Q: The target is a DUF4936 family protein from Rubrivivax, with this sequence: MRRYVYYRVAEGEVGACAEAARAVIASLPFGVELLRRPETRDGLATLMEVHQAPDEDAATDAEARLAAALAPWIVGKRHVERFVPL

The starting antibody Fv, numbered sequentially along its heavy (HC) and light (LC) chains, is: VH: QITLKESGPTLVKPTQTLTLTCTVSGFSLTDVGVHWIRQPPGKALEWLGVIFVLGKTKYNAAFMSRLTITKDNSKNQVVLTMNNMDPVDTATYYCARVNIPNDVLLYWGQGTLVTVSS VL: DIQMTQSPSSLSASVGDRVTITCKASQDIEDDLAWYQQKPGKAPKLLIYDASSRQTGVPDRFSGSGYGTDFTFTISSLQPEDIATYFCQQYYRKPLTFGQGTKLEIK

Backbone model:
Amino acid sequence: MRRYVYYRVAEGEVGACAEAARAVIASLPFGVELLRRPETRDGLATLMEVHQAPDEDAATDAEARLAAALAPWIVGKRHVERFVPL
Amino acid sequence: QITLKESGPTLVKPTQTLTLTCTVSGFSLTDVGVHWIRQPPGKALEWLGVIFVLGKTKYNAAFMSRLTITKDNSKNQVVLTMNNMDPVDTATYYCARVNIPNDVLLYWGQGTLVTVSS
Amino acid sequence: DIQMTQSPSSLSASVGDRVTITCKASQDIEDDLAWYQQKPGKAPKLLIYDASSRQTGVPDRFSGSGYGTDFTFTISSLQPEDIATYFCQQYYRKPLTFGQGTKLEIK
């Protein structure tokens, strides 16, 4: 299963947010790619996490840990979209 | 069972420093942040600040010059310190936490009334 | 900071009446809006989150709607135990901010 998680962060805080995200990602038992939308709107950047989770339990644990660690910087919600292979 | 409980003095004098402790049970402070909110008698709730899982804090700008929130994960305690108390700071003080996965304050302590008076 | 303006400030209604309370945000908060019930001497109790989702254990007569800046809270058939102050709260952005509250009384 792949999870695509996106959220918004104040443009001046992207560096600190990304640093915290990478620290959590390094501790996960699977890969998470961290991306940024190139444009900003109203001073907010959009970040994307692409989770390569092996199962639902691993995905749920990773989401909980990332949500808690990144809460200082997130404006609005973390939006989660789930996809499976065809 | 998730609980939060505020403790500390109920009466302080003007100019003194208030210290309140939120003791939590049923969850770890490494998993979720804890907020402080107050309510002056008969008035609206005011958000004071939050301490997040890795120790970063955010404060309401109206209070940040005299407000400090700290925690001790091993003791399950979050501590609010507010300097230079004034009678207008008389309020019920609450600690609260969100319900993951949503960011809404679901779990509240019972609150403690702090009176600031000579 | 995002200001939350709630109306009315007080309301008197009879058992069985439909009660409506509104909340307006000074900025777009999407659906990051909660409604709380507070009884005297008690901590707030969450009723509605994400503008329209009912918290577990909350009776069906409580509902919410809205998106963006304009939000509505409804009690479809007022019960005697619903005497309380009701208020909204946004959690889109820090600082978290609260409406002034609506004191609901039974005639």

A: All structures and outcomes here are computed, not measured in experiments.

Q: What happens with HC Phe52Val/Lys58Leu and LC Asp32Gln?

A: The design comes out behind the start in the prediction. HC Phe52 lies against target Ala71 and Pro72, whereas the smaller valine reaches only Pro72. HC Leu58 cannot make lysine's hydrogen bond to that proline's backbone. LC Gln32 touches target Gly76 and Lys77, but the salt bridges to Lys77 from LC positions 32 and 50 disappear. New nonpolar contacts elsewhere apparently fail to compensate.

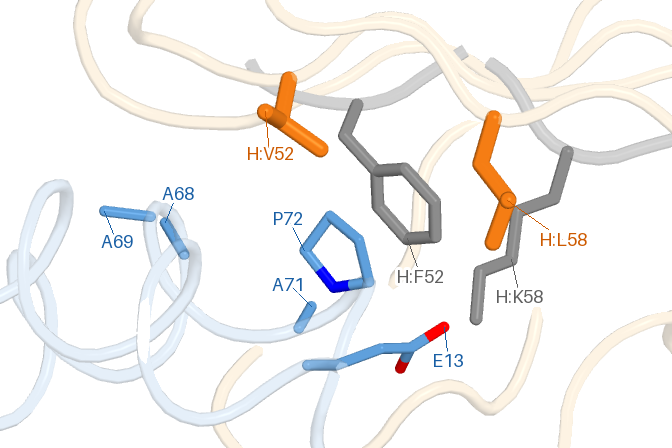
HC Phe52Val/Lys58Leu, with old side chains in gray, new ones in orange, and target Glu13, Ala68, Ala69, Ala71 and Pro72 in blue. The close-ups each come from a single predicted structure, whose polar contacts are dashed; the description keeps to bonds found in a majority of the models.

Q: How about HC Phe52Trp/Val53Ile, again from the start?

A: The modelled interface improves, and this becomes the running best. Tryptophan keeps the contacts with target Ala71 and Pro72, while isoleucine, a carbon larger than valine, covers target Ala69 as well as Ala68. HC Ile100 also meets target Ala64, though HC Lys58 loses its hydrogen bond. Fuller coverage of this alanine-rich helix may explain the gain, but the two replacements cannot be separated here.

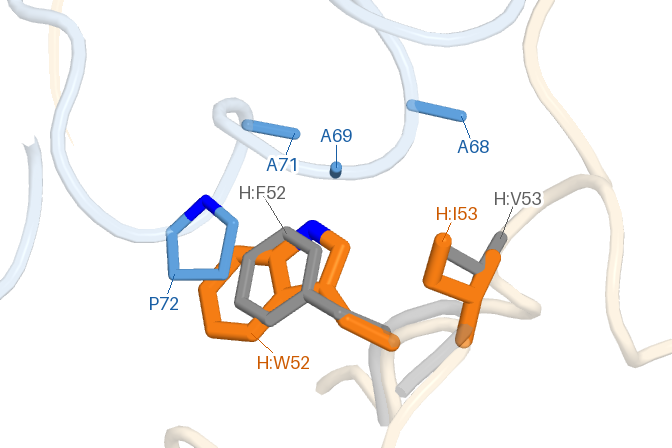
HC Phe52Trp/Val53Ile beside target Ala68, Ala69, Ala71 and Pro72.

Q: What comes of adding HC Asp31Gly/Ile53Thr and LC Arg93Tyr?

A: This design is expected to be a weaker binder than the running best. The smaller, more polar HC Thr53 only grazes target Ala68 and Ala69, where isoleucine sits snugly. HC position 31 stays marginal, and LC position 93 touches target Val75 either way, so looser packing on the helix is a plausible cause.

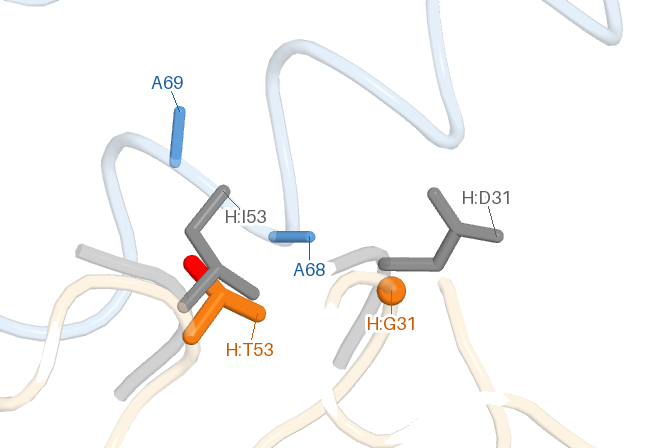
HC Asp31Gly/Ile53Thr with target Ala68 and Ala69.

Q: And HC Trp52Leu with LC Arg93Trp?

A: It falls far behind in the prediction. In the running best, HC Trp52 rests on target Ala71 and Pro72, and LC Arg93 on target Val75. The variant cannot be placed reliably on the target, so there are no trustworthy new contacts to explain the drop or to show which replacement matters.

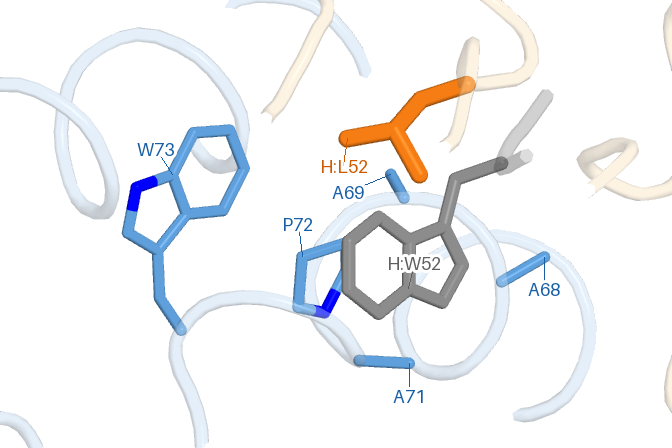
HC Trp52Leu with target Ala68, Ala69, Ala71, Pro72 and Trp73.

Q: What does LC Asp32Asn do alone?

A: It gives what is expected to be a stronger binder, and is carried forward. Aspartate forms a salt bridge with target Lys77; the neutral asparagine hydrogen-bonds to that lysine and also lies against target Gly76. HC Ile100 gains contact with target Ala67. Since LC Asp31 and Asp50 already pair with the same lysine, another negative charge here may be unnecessary.

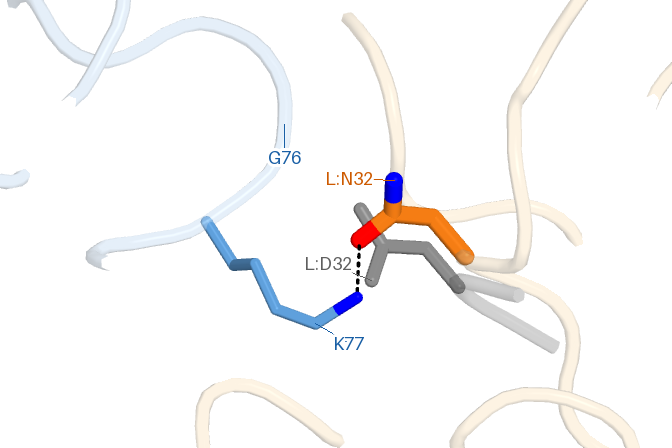
LC Asp32Asn next to target Gly76 and Lys77.

Q: How does HC Trp52Phe fare with LC Tyr92Phe?

A: The modelled interface deteriorates. Both new rings keep the old contacts, LC Phe92 also touches target Arg8, and HC Lys58 regains its hydrogen bond. The losses lie elsewhere: HC Ile100 leaves target Ala67, HC Pro101 leaves target Glu63, and LC Asn32 leaves target Gly76. These indirect changes may matter, as contacts at the replaced positions do not explain the result.

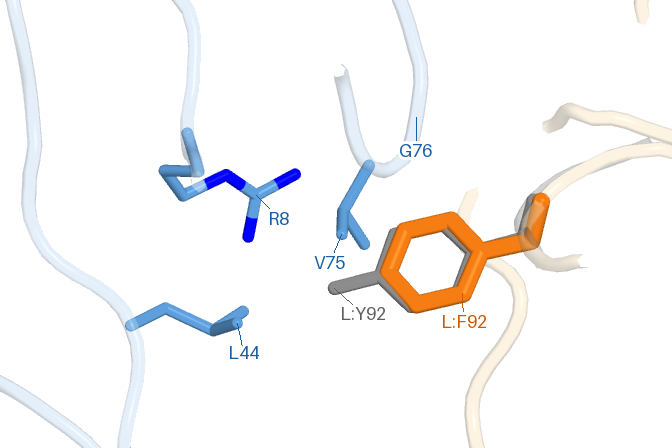
LC Tyr92Phe among target Arg8, Leu44, Val75 and Gly76.

Q: What about HC Asp103Ser with LC Asn32Asp?

A: The prediction is about level, so the running best stays. LC Asp32 trades the hydrogen bond to target Lys77 for a salt bridge and this time retains contact with target Gly76. HC Asp103 only brushes that glycine, and serine finds no consistent partner. Asparagine's advantage at LC position 32 may therefore depend on its surroundings.

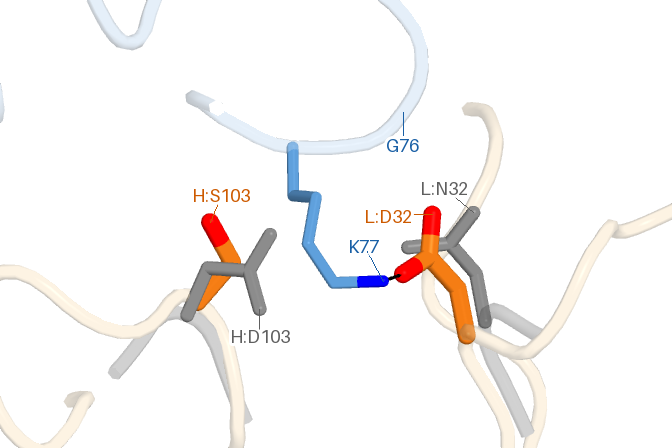
LC Asn32Asp and HC Asp103Ser with target Gly76 and Lys77.

Q: What is the effect of HC Ile53Val with LC Glu30Arg?

A: A much weaker binder is expected. LC Glu30 forms a salt bridge with target Arg8, and arginine puts a positive charge beside that positive residue instead. HC Val53 keeps target Ala68 but loses Ala69. HC Ile100 also slips off target Ala67, and LC Asn32 loses its hydrogen bond. Charge repulsion is a likely contributor, although it is not tested alone.

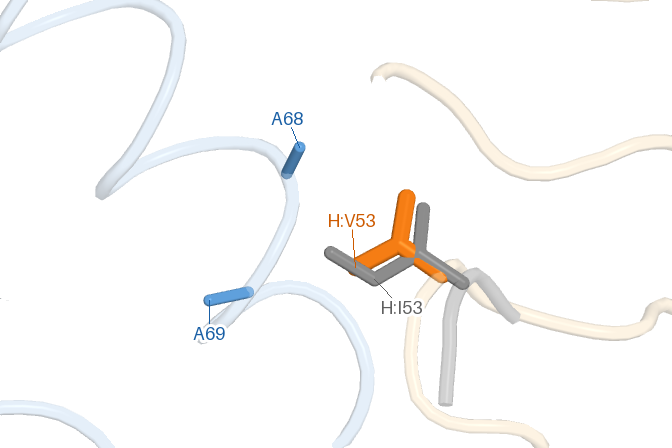
HC Ile53Val beside target Ala68 and Ala69.

Q: Where does HC Trp52Ile with LC Lys94Phe land?

A: Behind the running best in the prediction. The binder shifts: HC Ile52 meets target Ala69, Pro72 and Trp73, while LC Phe94 takes up Ala71 and Pro72, tryptophan's former partners, where lysine had little contact. HC Lys56 and Lys58 gain salt bridges to target Glu19 and Glu13, respectively, but HC Ile100 loses target Ala64 and Ala67. The new charge pairs seem not to offset the disturbed packing.

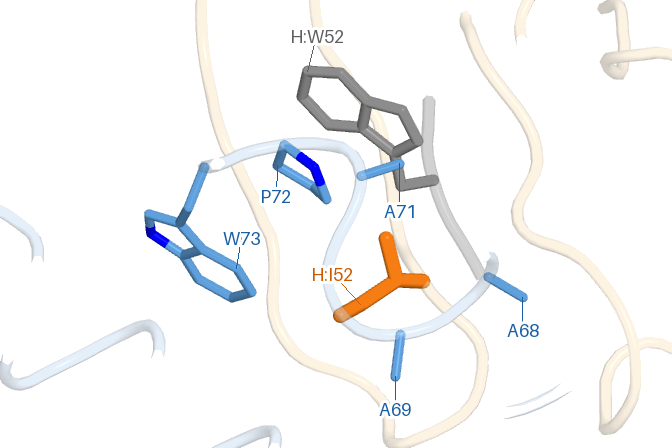
HC Trp52Ile with target Ala68, Ala69, Ala71, Pro72 and Trp73.

Q: And HC Ile53Leu with LC Asp31Thr/Tyr91Pro?

A: Here the modelled interface deteriorates. Leucine covers the same alanines as isoleucine, and LC position 91 hardly reaches target Gly76 in either form. However, target Lys77 loses its salt bridge from LC Asp31 and its hydrogen bond from LC Asn32, and HC Ile100 lifts off target Ala67 and Ala68. These losses may outweigh gains such as a hydrogen bond from LC Tyr92 to target Arg8.

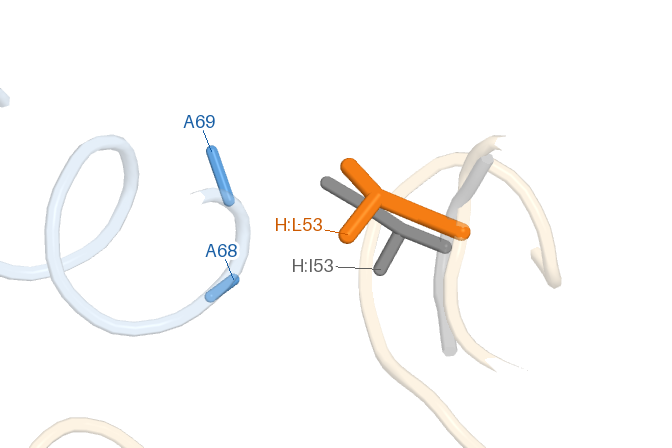
HC Ile53Leu beside target Ala68 and Ala69.

Q: What follows from HC Asp31Leu with LC Asp50Ser/Arg93Leu?

A: The design comes out far behind in the prediction. LC Ser50 offers target Lys77 a hydrogen bond in place of a salt bridge, LC Asn32 loses its bond to that lysine, and HC Ile100 again leaves target Ala67 and Ala68. The leucines change little, with HC Leu31 skimming target Ala68 and LC Leu93 still on target Val75. This suggests that charge pairing around the lysine matters, without isolating it.

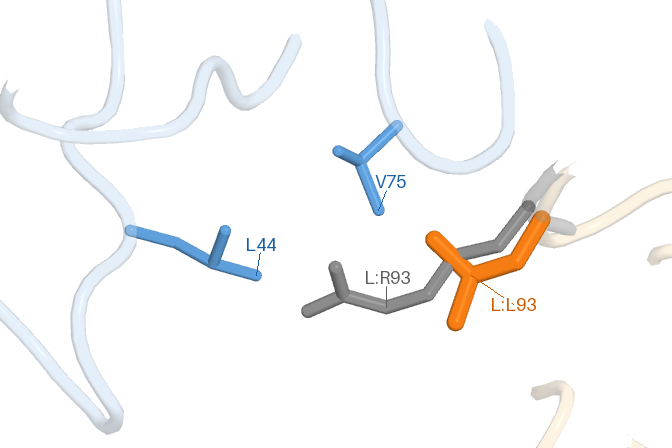
LC Arg93Leu near target Leu44 and Val75.

Q: How about HC Asp103Glu with LC Asn32Ser/Arg93Asp?

A: This comes out ahead in the prediction and becomes the running best. LC Ser32 gives up asparagine's contacts, LC Asp93 stays against target Val75, and HC position 103 moves its faint contact from target Gly76 to Ala71. The visible gains are indirect: HC Lys56 settles against target Trp73, and LC Lys94 hydrogen-bonds to the backbone of target Ile74. They may contribute, but no single replacement can be credited.

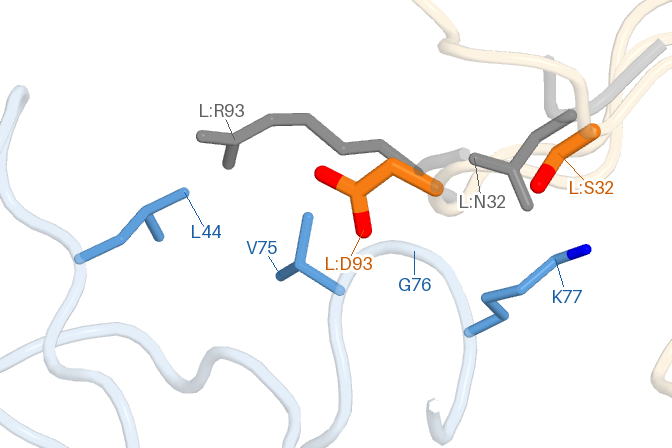
LC Asn32Ser/Arg93Asp with target Leu44, Val75, Gly76 and Lys77.

Q: What does LC Ser53Asn/Asp93Arg do to that design?

A: The modelled interface is about as good as before, and neither replacement is kept. LC position 53 has no lasting target contact either way, and arginine touches target Val75 as aspartate does. LC Lys94 loses its bond to target Ile74, which suggests that neither this bond nor a negative charge at LC position 93 is essential.

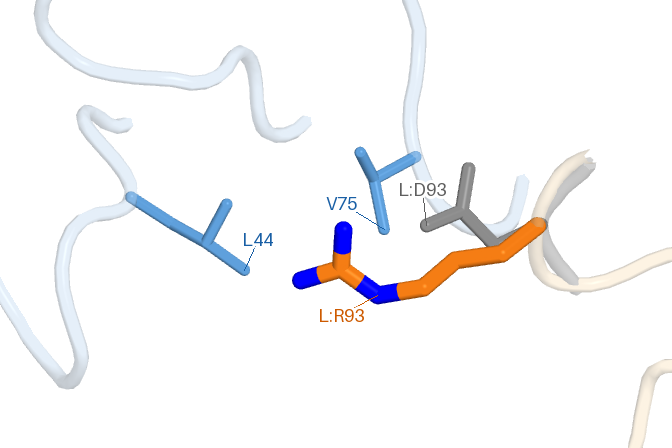
LC Asp93Arg near target Leu44 and Val75.

Q: What about HC Trp52Phe with LC Tyr92Val?

A: That pair is expected to make a weaker binder. HC Phe52 still covers target Ala71 and Pro72. LC Val92 keeps the backbone hydrogen bond to target Gly76, but lacks tyrosine's reach to Val75 and its hydrogen bond to Arg8. Contacts from LC Asp93 to target Val75, LC Lys94 to target Ile74 and HC Lys56 to target Trp73 also go.

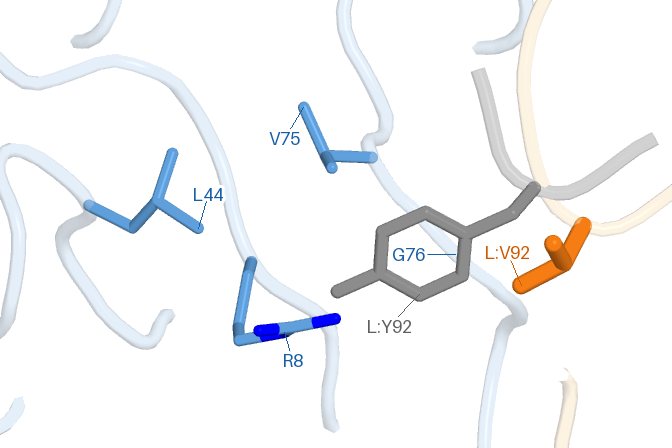
LC Tyr92Val among target Arg8, Leu44, Val75 and Gly76.

Q: And HC Trp52Phe by itself?

A: It comes out roughly even in the prediction, so tryptophan stays. Either ring lies on target Ala71 and Pro72. HC Lys58 gains a hydrogen bond to the backbone of that proline, while LC Lys94 loses its bond to target Ile74. This points to LC Tyr92Val as the main liability in the previous design.

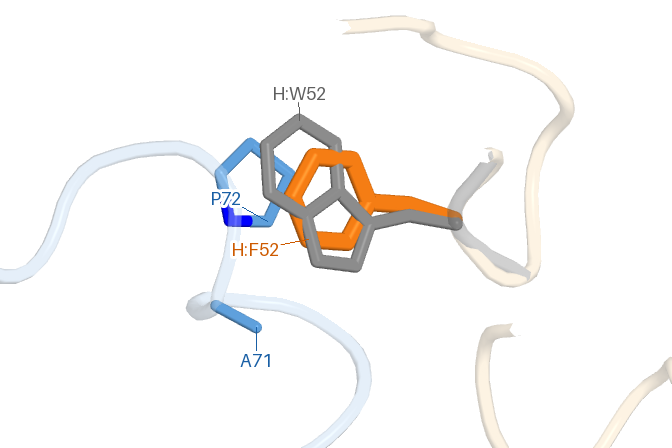
HC Trp52Phe beside target Ala71 and Pro72.

Q: Which design is best overall?

A: The one that differs from the start by HC Phe52Trp/Val53Ile/Asp103Glu and LC Asp32Ser/Arg93Asp. It comes out far ahead of the start in the prediction, with a confidently modelled interface.

Its sequence is: VH: QITLKESGPTLVKPTQTLTLTCTVSGFSLTDVGVHWIRQPPGKALEWLGVIWILGKTKYNAAFMSRLTITKDNSKNQVVLTMNNMDPVDTATYYCARVNIPNEVLLYWGQGTLVTVSS VL: DIQMTQSPSSLSASVGDRVTITCKASQDIEDSLAWYQQKPGKAPKLLIYDASSRQTGVPDRFSGSGYGTDFTFTISSLQPEDIATYFCQQYYDKPLTFGQGTKLEIK

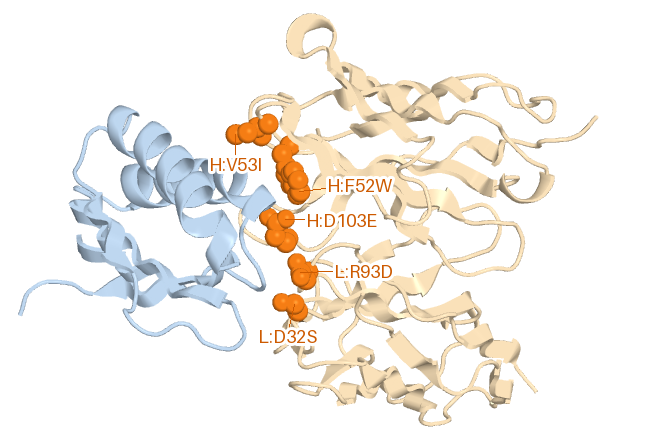
The whole final complex, with the target in pale blue, the binder in pale orange, and side chains that differ from the start as orange spheres.

Q: What does this target want from a binder?

A: The predictions favor nonpolar cover for its alanine-rich helical surface: tryptophan or phenylalanine at HC position 52 over target Ala71 and Pro72, HC Ile53 over Ala68 and Ala69, and HC Ile100 over Ala64, Ala67 and Ala68. HC Pro101 and Lys56 flank this patch.

On the light chain, they favor complementary charges, with Glu30 facing target Arg8, and Asp31 and Asp50 facing target Lys77. They also favor LC Tyr92, which lies along target Val75 and Gly76 and can hydrogen-bond to Arg8. LC position 32 can be small and neutral, and LC position 93 tolerates either charge.

They argue against aliphatic residues at HC position 52, smaller ones at HC position 53, a positive charge at LC position 30, removing the acids at LC positions 31 and 50, and replacing LC Tyr92. These cautions are inferences, since each rests on designs with several replacements at once.